Target, a MEKHLA domain-containing protein from Planctomycetales: MSRPLRTNEVRQLVLQTFLAMGAAEDCDLHETVLIRDGIYCGHRFAASTLQAVWFIEEDELKFYDASGHVAQILRPSEKLAVEQSSATARAA

Starting binder: SNYIAFEGALNVGNYKLKIEIRFVSEKKGKKITKEEFDNFSKAALKYVDELLEEVSEEDEELRRQVEEFRRKLKEYIEKIRKEIEEREKKNQ

The two are predicted to dock like this:
Amino acid sequence: MSRPLRTNEVRQLVLQTFLAMGAAEDCDLHETVLIRDGIYCGHRFAASTLQAVWFIEEDELKFYDASGHVAQILRPSEKLAVEQSSATARAA
Amino acid sequence: SNYIAFEGALNVGNYKLKIEIRFVSEKKGKKITKEEFDNFSKAALKYVDELLEEVSEEDEELRRQVEEFRRKLKEYIEKIRKEIEEREKKNQ
């Protein structure tokens, strides 16, 4: 049984990444949820001049700089799973 | 041509989260059917229900905002559903 990603977890990852890329701490976050044929297809985040697009089925989160070039690509399920493994602690 | 979207805003600590939930269609010029809208509505409400689940029970102001967003979404859905039903009656 797989563990679905929570949108809030991805949103927080996006916010932290935007801050690292220079977004102001008090910027507004714009979130566009795209639904096609009743299926949750994509999620666009924007703050200031920065954008990120989460392709849910591809498990891909692309970040774009102010010029519109891809700045980095993450796999949110993998990134968030690493955080969970650290919290679980090591078996002795 | 048939643009269906619902939007609102939440105040989350120091920033504003602007949310747009958008229907995406590949069919140019064709009006949304009742079935397509019902599928969209179900997915949109699921997104908001998941958002509400992720809000801390102790953050009553944020919970109130999400619940109000949810209520307004339901009102919007009912309005559009009635418009589609009236349109389909006229086309019979």

All structures and outcomes here were predicted by computation, and none was confirmed by experiment.

## Round 1

The starting binder received K18→V + A44→V. Its strand residue K18 had paired with the backbone of target L29 and E31 and leaned on H30, while helical A44 grazed target I35. The change seemed to hurt predicted binding badly. No reliable complex emerged, leaving the cause unclear, though valine may have crowded position 44.

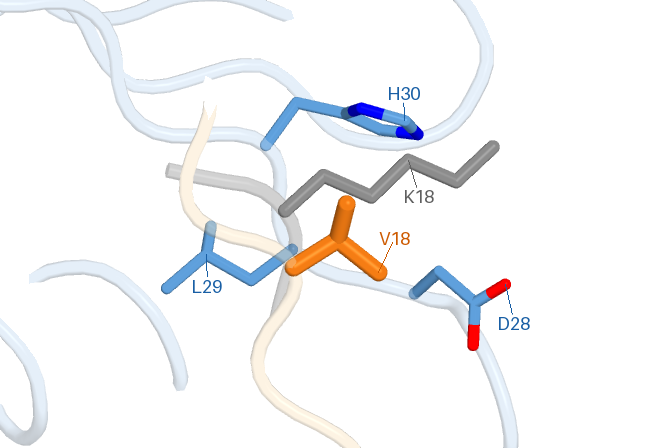
K18→V near target D28, L29 and H30, with the old side chain gray, the new one orange and target residues blue. Only one of the repeated predictions is pictured each time, with dashes for its possible hydrogen bonds; only those that persist from model to model count as bonds in the text.

## Round 2

I21→E + F23→H + Y47→F altered two strand residues that brushed target I35 and a helix tyrosine that met target V33 and hydrogen-bonded to E31. One would have expected far weaker binding than from the starting design. The binder could not be placed reliably, perhaps because E21 put a charge beside hydrophobic target residues.

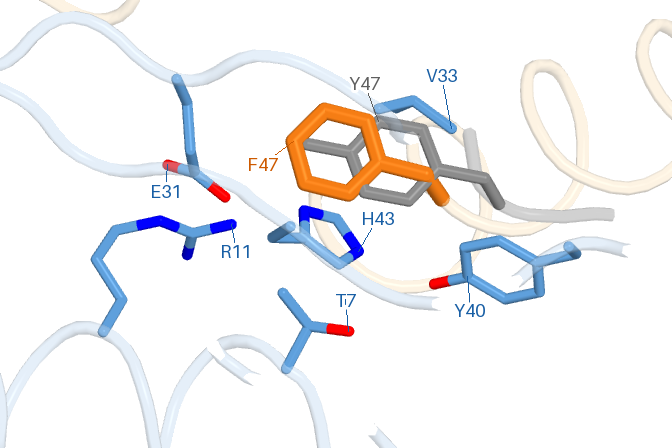
Y47→F among target E31, V33, Y40 and H43.

## Round 3

In Y15→R + K28→P, the strand tyrosine had rested on target L15 and L29, and the loop lysine had no lasting contact. Following these mutations, the modelled complex was far more stable, and both were kept. R15 still lay against target L15 and hydrogen-bonded to the backbone of loop residues E25 and C27. Arginine plausibly suited this acidic loop, though proline may also have stiffened the binder.

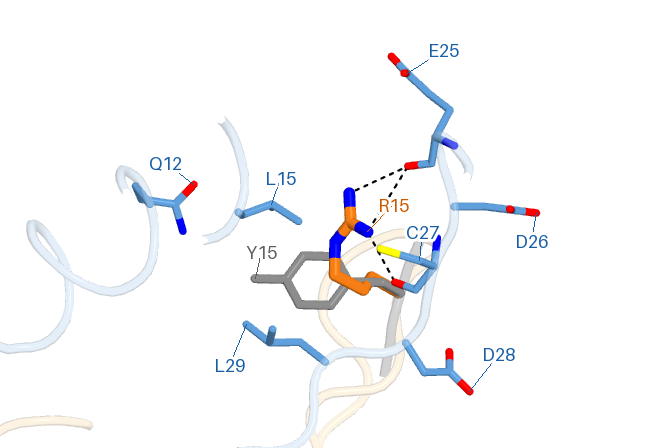
Y15→R beside target L15, E25 and C27.

## Round 4

R15→E + K16→M + E50→I replaced that arginine, its neighbor bonded to target D28 and L29, and a helix residue skimming target Y40. Comment on the trio: seemed to hurt predicted binding severely. I50 settled on target Y40, but the hydrogen bonds from positions 15 and 16 vanished, and binder R22 and V24 lost their packing against target L34. The acidic loop probably repelled E15.

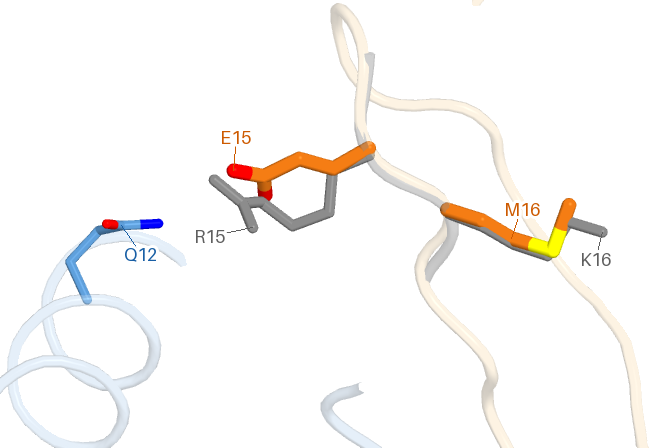
R15→E + K16→M near target Q12, with the old binder laid onto the new pose.

## Round 5

K18→Q + F40→M + E50→K changed side chains that met target H30, I35 and, faintly, Y40, respectively. The combination appeared to weaken predicted binding greatly. Q18 and M40 kept the old contacts, but binder V24 lost its packing on target I35, as did binder A43 on target G38. These small shifts did not readily explain so large a drop.

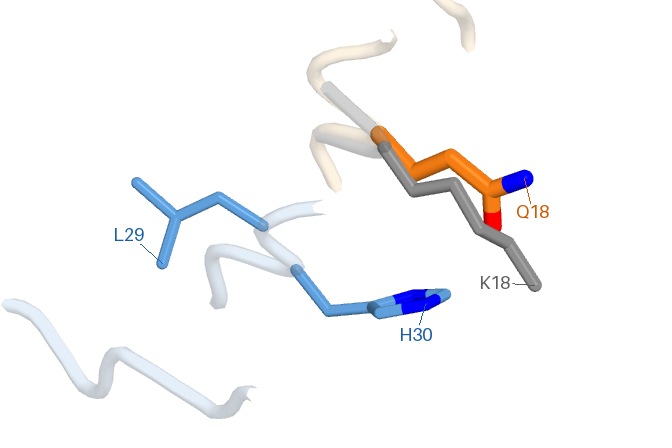
K18→Q beside target L29 and H30.

## Round 6

Next came R22→V + E26→D + F40→W. Strand residue R22 had touched target L34 near positively charged R44, loop residue E26 had met target R36 and D37, and helical F40 had covered target I35. The variant was expected to bind more tightly than the best design so far, and replaced it. V22 preserved the backbone pairing, D26 formed a salt bridge with target R36, and W40 stayed on I35. Better charge matching was a likely contributor, but no mutation was isolated.

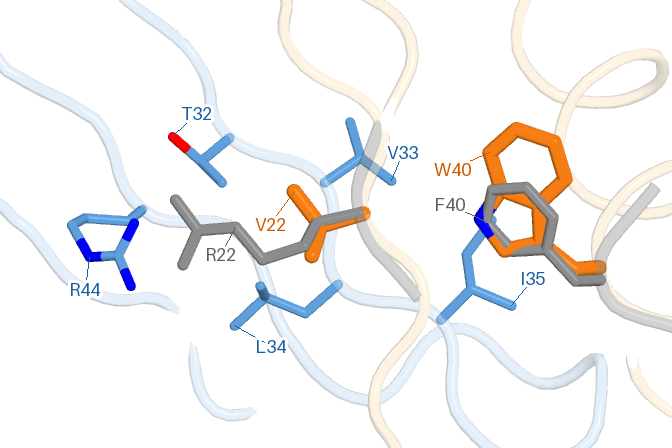
R22→V + F40→W with target L34, I35 and R44.

## Round 7

R15→M + I21→W + V22→A affected the bonds to the target's acidic loop, packing on target V33 and I35, and contact with target L34, respectively. After these mutations, the predicted complex was far less stable. It had no dependable arrangement; lost hydrogen bonds and an oversized tryptophan were both possible causes.

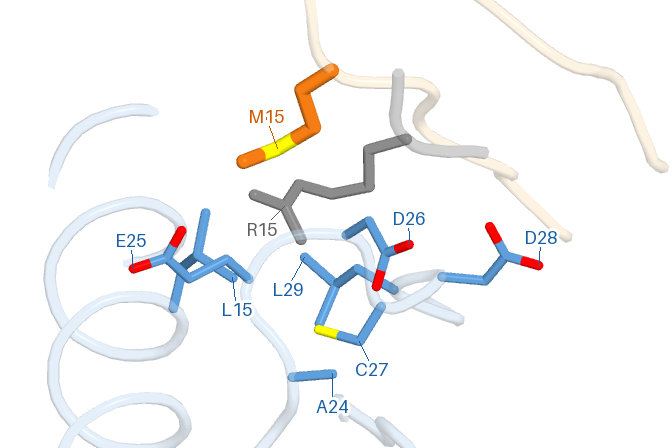
R15→M near target L15, E25 and C27.

## Round 8

Before K16→R + I19→N + E54→Q, binder K16 had bonded to target D28 and L29, I19 had grazed target E31, and helical E54 had engaged target N8 and R11. Note on this set: looked very damaging to computed affinity. Q54 held on to target N8 but lacked the salt bridge to R11, which also lost its hydrogen bond from binder Y47. Asparagine, a poor strand former, may have added to the cost.

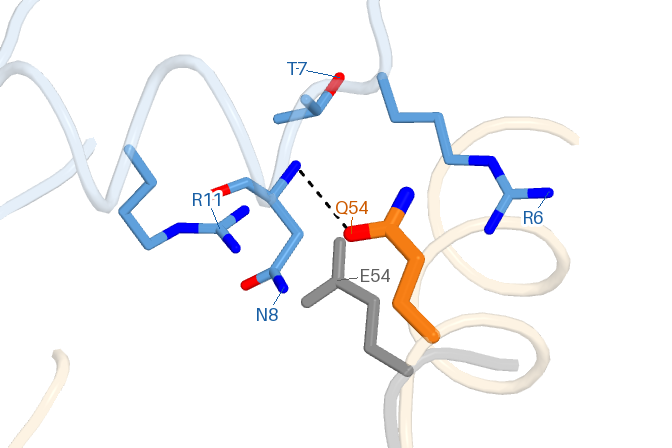
E54→Q with target R6, N8 and R11.

## Round 9

L17→R + K18→H + R87→Y replaced a leucine against target R11 and L29, a lysine against target H30, and a second-helix arginine without a steady target partner. The change seemed to help predicted binding, and all three were carried forward. H18 kept the lysine's contacts, Y87 made no lasting ones, and R17 added a salt bridge to target E31 while retaining the leucine's packing. That bridge possibly outweighed repulsion from target R11.

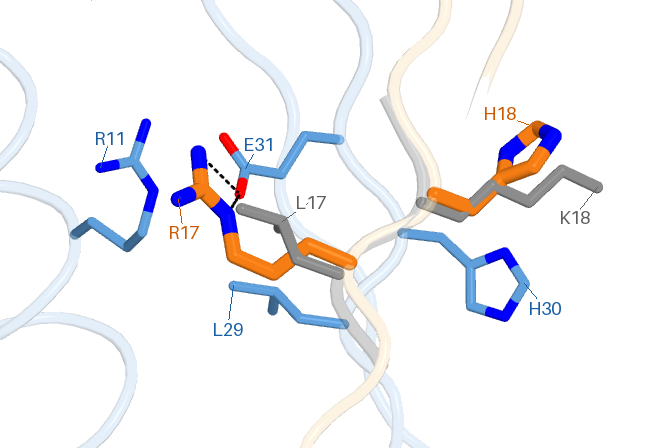
L17→R + K18→H beside target R11, L29, H30 and E31.

## Round 10

N14→E + E54→I altered a loop residue skimming target D26 and the glutamate bonded to the backbone of target N8. One would have expected about the same affinity as for the best design so far, which was retained. E14 sat near like-charged target D26, and I54 packed against target P4 and N8. The new packing may have offset the missing hydrogen bond.

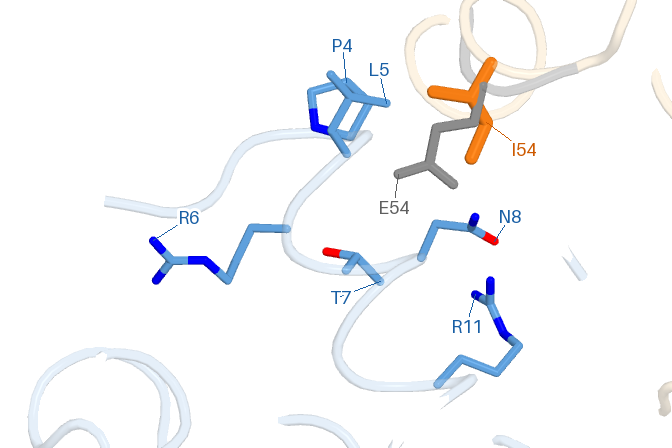
E54→I near target P4, N8 and R11.

## Round 11

In V22→L + S41→A + Y47→F, the valine had touched target T32, the serine nothing consistently, and the tyrosine target V33, Y40 and H43. Following the mutations, the modelled complex was about equally stable, and they were not kept. L22 also reached target L34, and F47 matched the tyrosine's packing, suggesting that the hydroxyl was dispensable here.

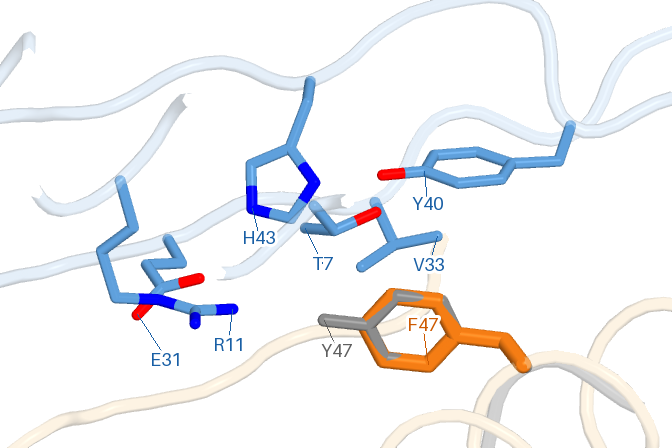
Y47→F beside target V33, Y40 and H43.

## Round 12

R15→A + W40→F + A44→F changed the arginine on the target's acidic loop and two helix residues, one resting on target I35 and one just reaching it. Comment on the variant: seemed to hurt predicted binding heavily. No trustworthy complex was found. Alanine could not supply arginine's side-chain hydrogen bonds, and F44 may have lacked room.

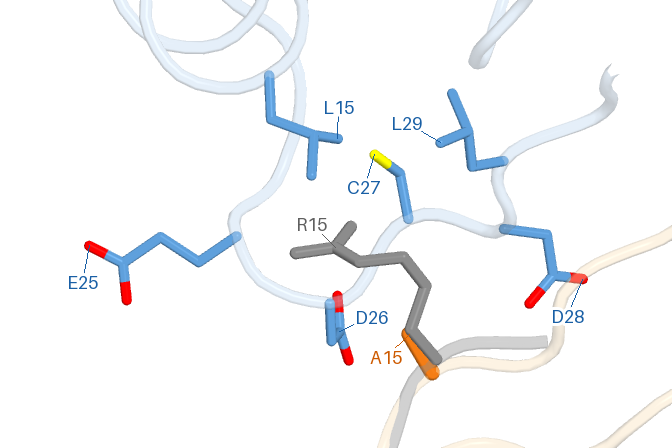
R15→A with target L15, E25 and C27.

## Round 13

R15→M + I21→F replaced the arginine bonded to target E25 and C27 and the isoleucine spanning target V33 and I35. The pair appeared to lower predicted affinity. M15 only brushed the target loop, and F21 kept V33 but lost I35. Either loss could have been responsible.

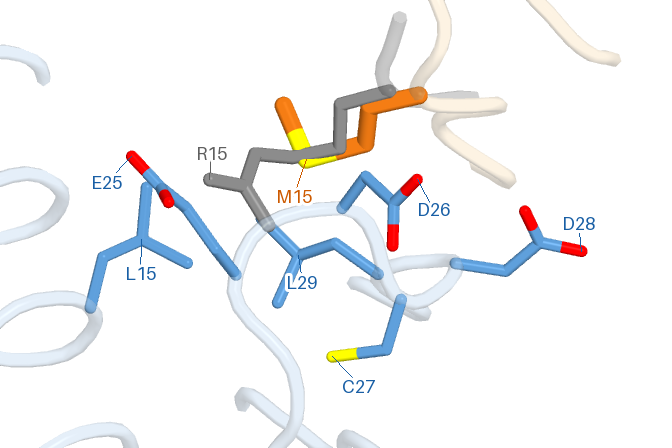
R15→M beside target L15 and E25 through L29.

## Round 14

E20→D + I21→K fell mid-strand, where E20 had paired with the backbone of target E31 and V33, and I21 had covered target V33 and I35. The variant was expected to bind far more weakly than the best design so far. Its placement was uncertain. Aspartate may have destabilized the strand, and lysine probably suited the hydrophobic patch poorly.

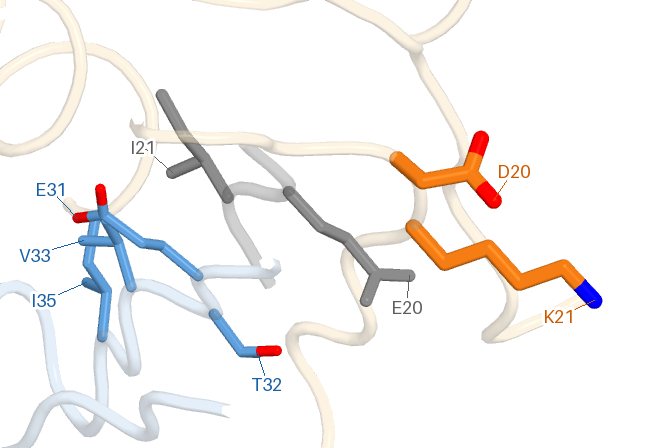
E20→D + I21→K near target E31, V33 and I35, with the variant laid onto the earlier design's pose.

## Round 15

R17→L + D26→E restored starting residues at positions that had formed salt bridges with target E31 and R36. With the two reversions, the computed complex was less stable. Both side chains still packed against the target, but neither bridge survived. This suggested that at least one bridge mattered, and that side-chain length counted alongside charge at position 26.

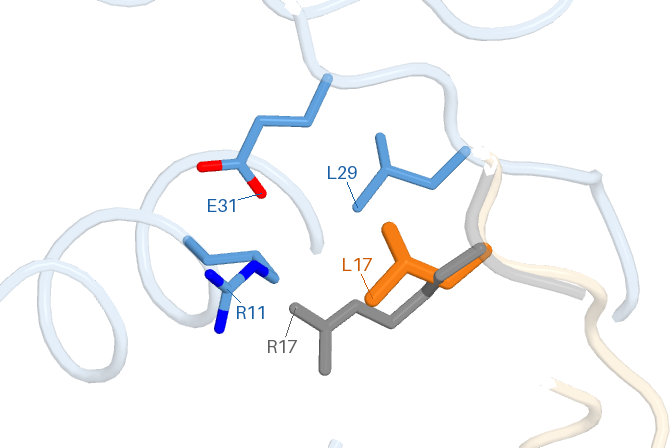
R17→L among target R11, L29 and E31.

## Round 16

R17→E + H18→N + A44→K changed the partners of target E31 and H30 and the alanine bordering target I35. Note on these mutations: looked very harmful to predicted binding. No convincing arrangement remained. Target E31 may have repelled E17, and lysine may have been too large for position 44.

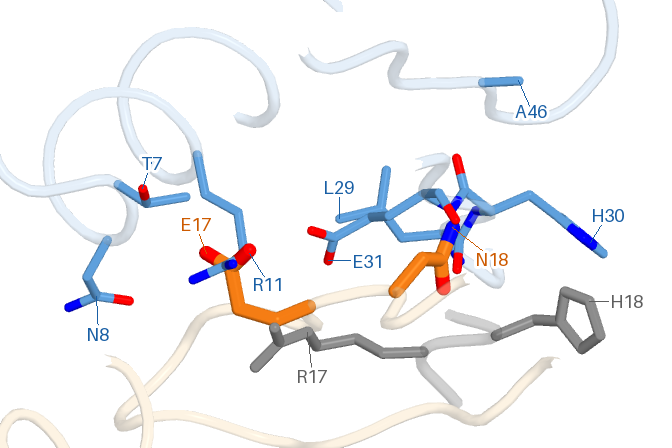
R17→E + H18→N near target R11, H30 and E31, with the variant laid onto the earlier design's pose.

## Round 17

R17→Q + Y47→E replaced the arginine bridging to target E31 and the ring lying on target V33, Y40 and H43. The change seemed to reduce predicted affinity sharply. Q17 hydrogen-bonded to target E31, and E47 to target T7, Y40 and H43. These bonds apparently could not make up for losing the salt bridge and aromatic ring together.

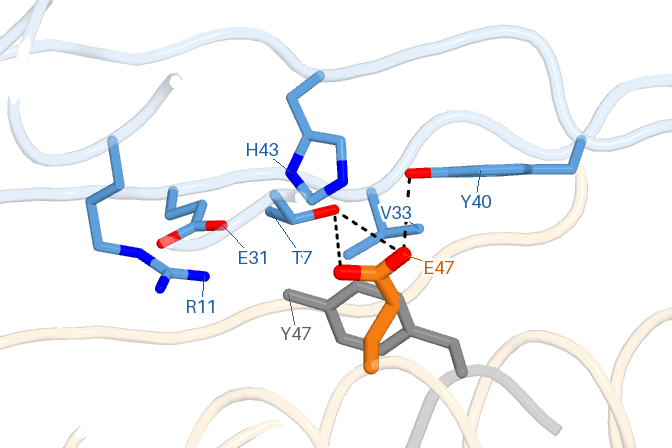
Y47→E with target T7, V33, Y40 and H43.

## What the predictions favored

The best design came from round 9 and carried Y15→R + L17→R + K18→H + R22→V + E26→D + K28→P + F40→W + R87→Y. Its interface was modelled with confidence, and it was predicted to bind far better than the start.

Final binder: SNYIAFEGALNVGNRKRHIEIVFVSDKPGKKITKEEFDNWSKAALKYVDELLEEVSEEDEELRRQVEEFRRKLKEYIEKIRKEIEEYEKKNQ

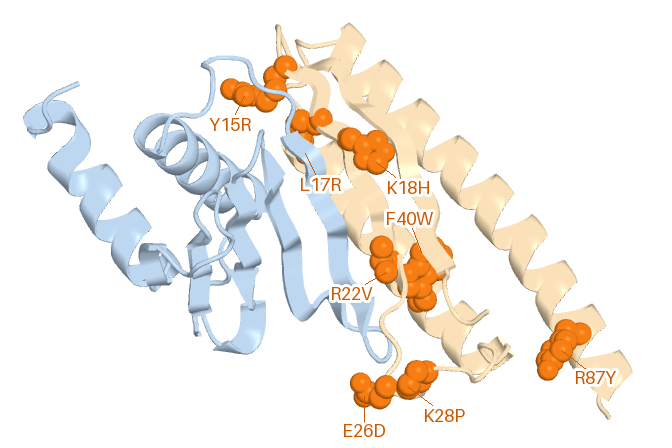
The final complex, with the target pale blue, the binder pale orange and side chains that differ from the start as orange spheres.

The predictions favored a binder whose residues 16 to 24 paired backbone to backbone with the target strand from L29 to I35. Along this edge they preferred arginine at 15 for the target's acidic loop, arginine at 17 for target E31, an uncharged valine or leucine at 22, and aspartate at 26 for target R36. Target V33 and I35 were best covered by hydrophobic side chains: isoleucine at 21, an aromatic ring at 40, and tyrosine or phenylalanine at 47.

They disfavored replacing either arginine, putting charged or aromatic residues at 21, enlarging A44, making position 47 acidic, and placing poor strand formers at 19 or 20. Because mutations always came in groups, each single-position preference remained an inference.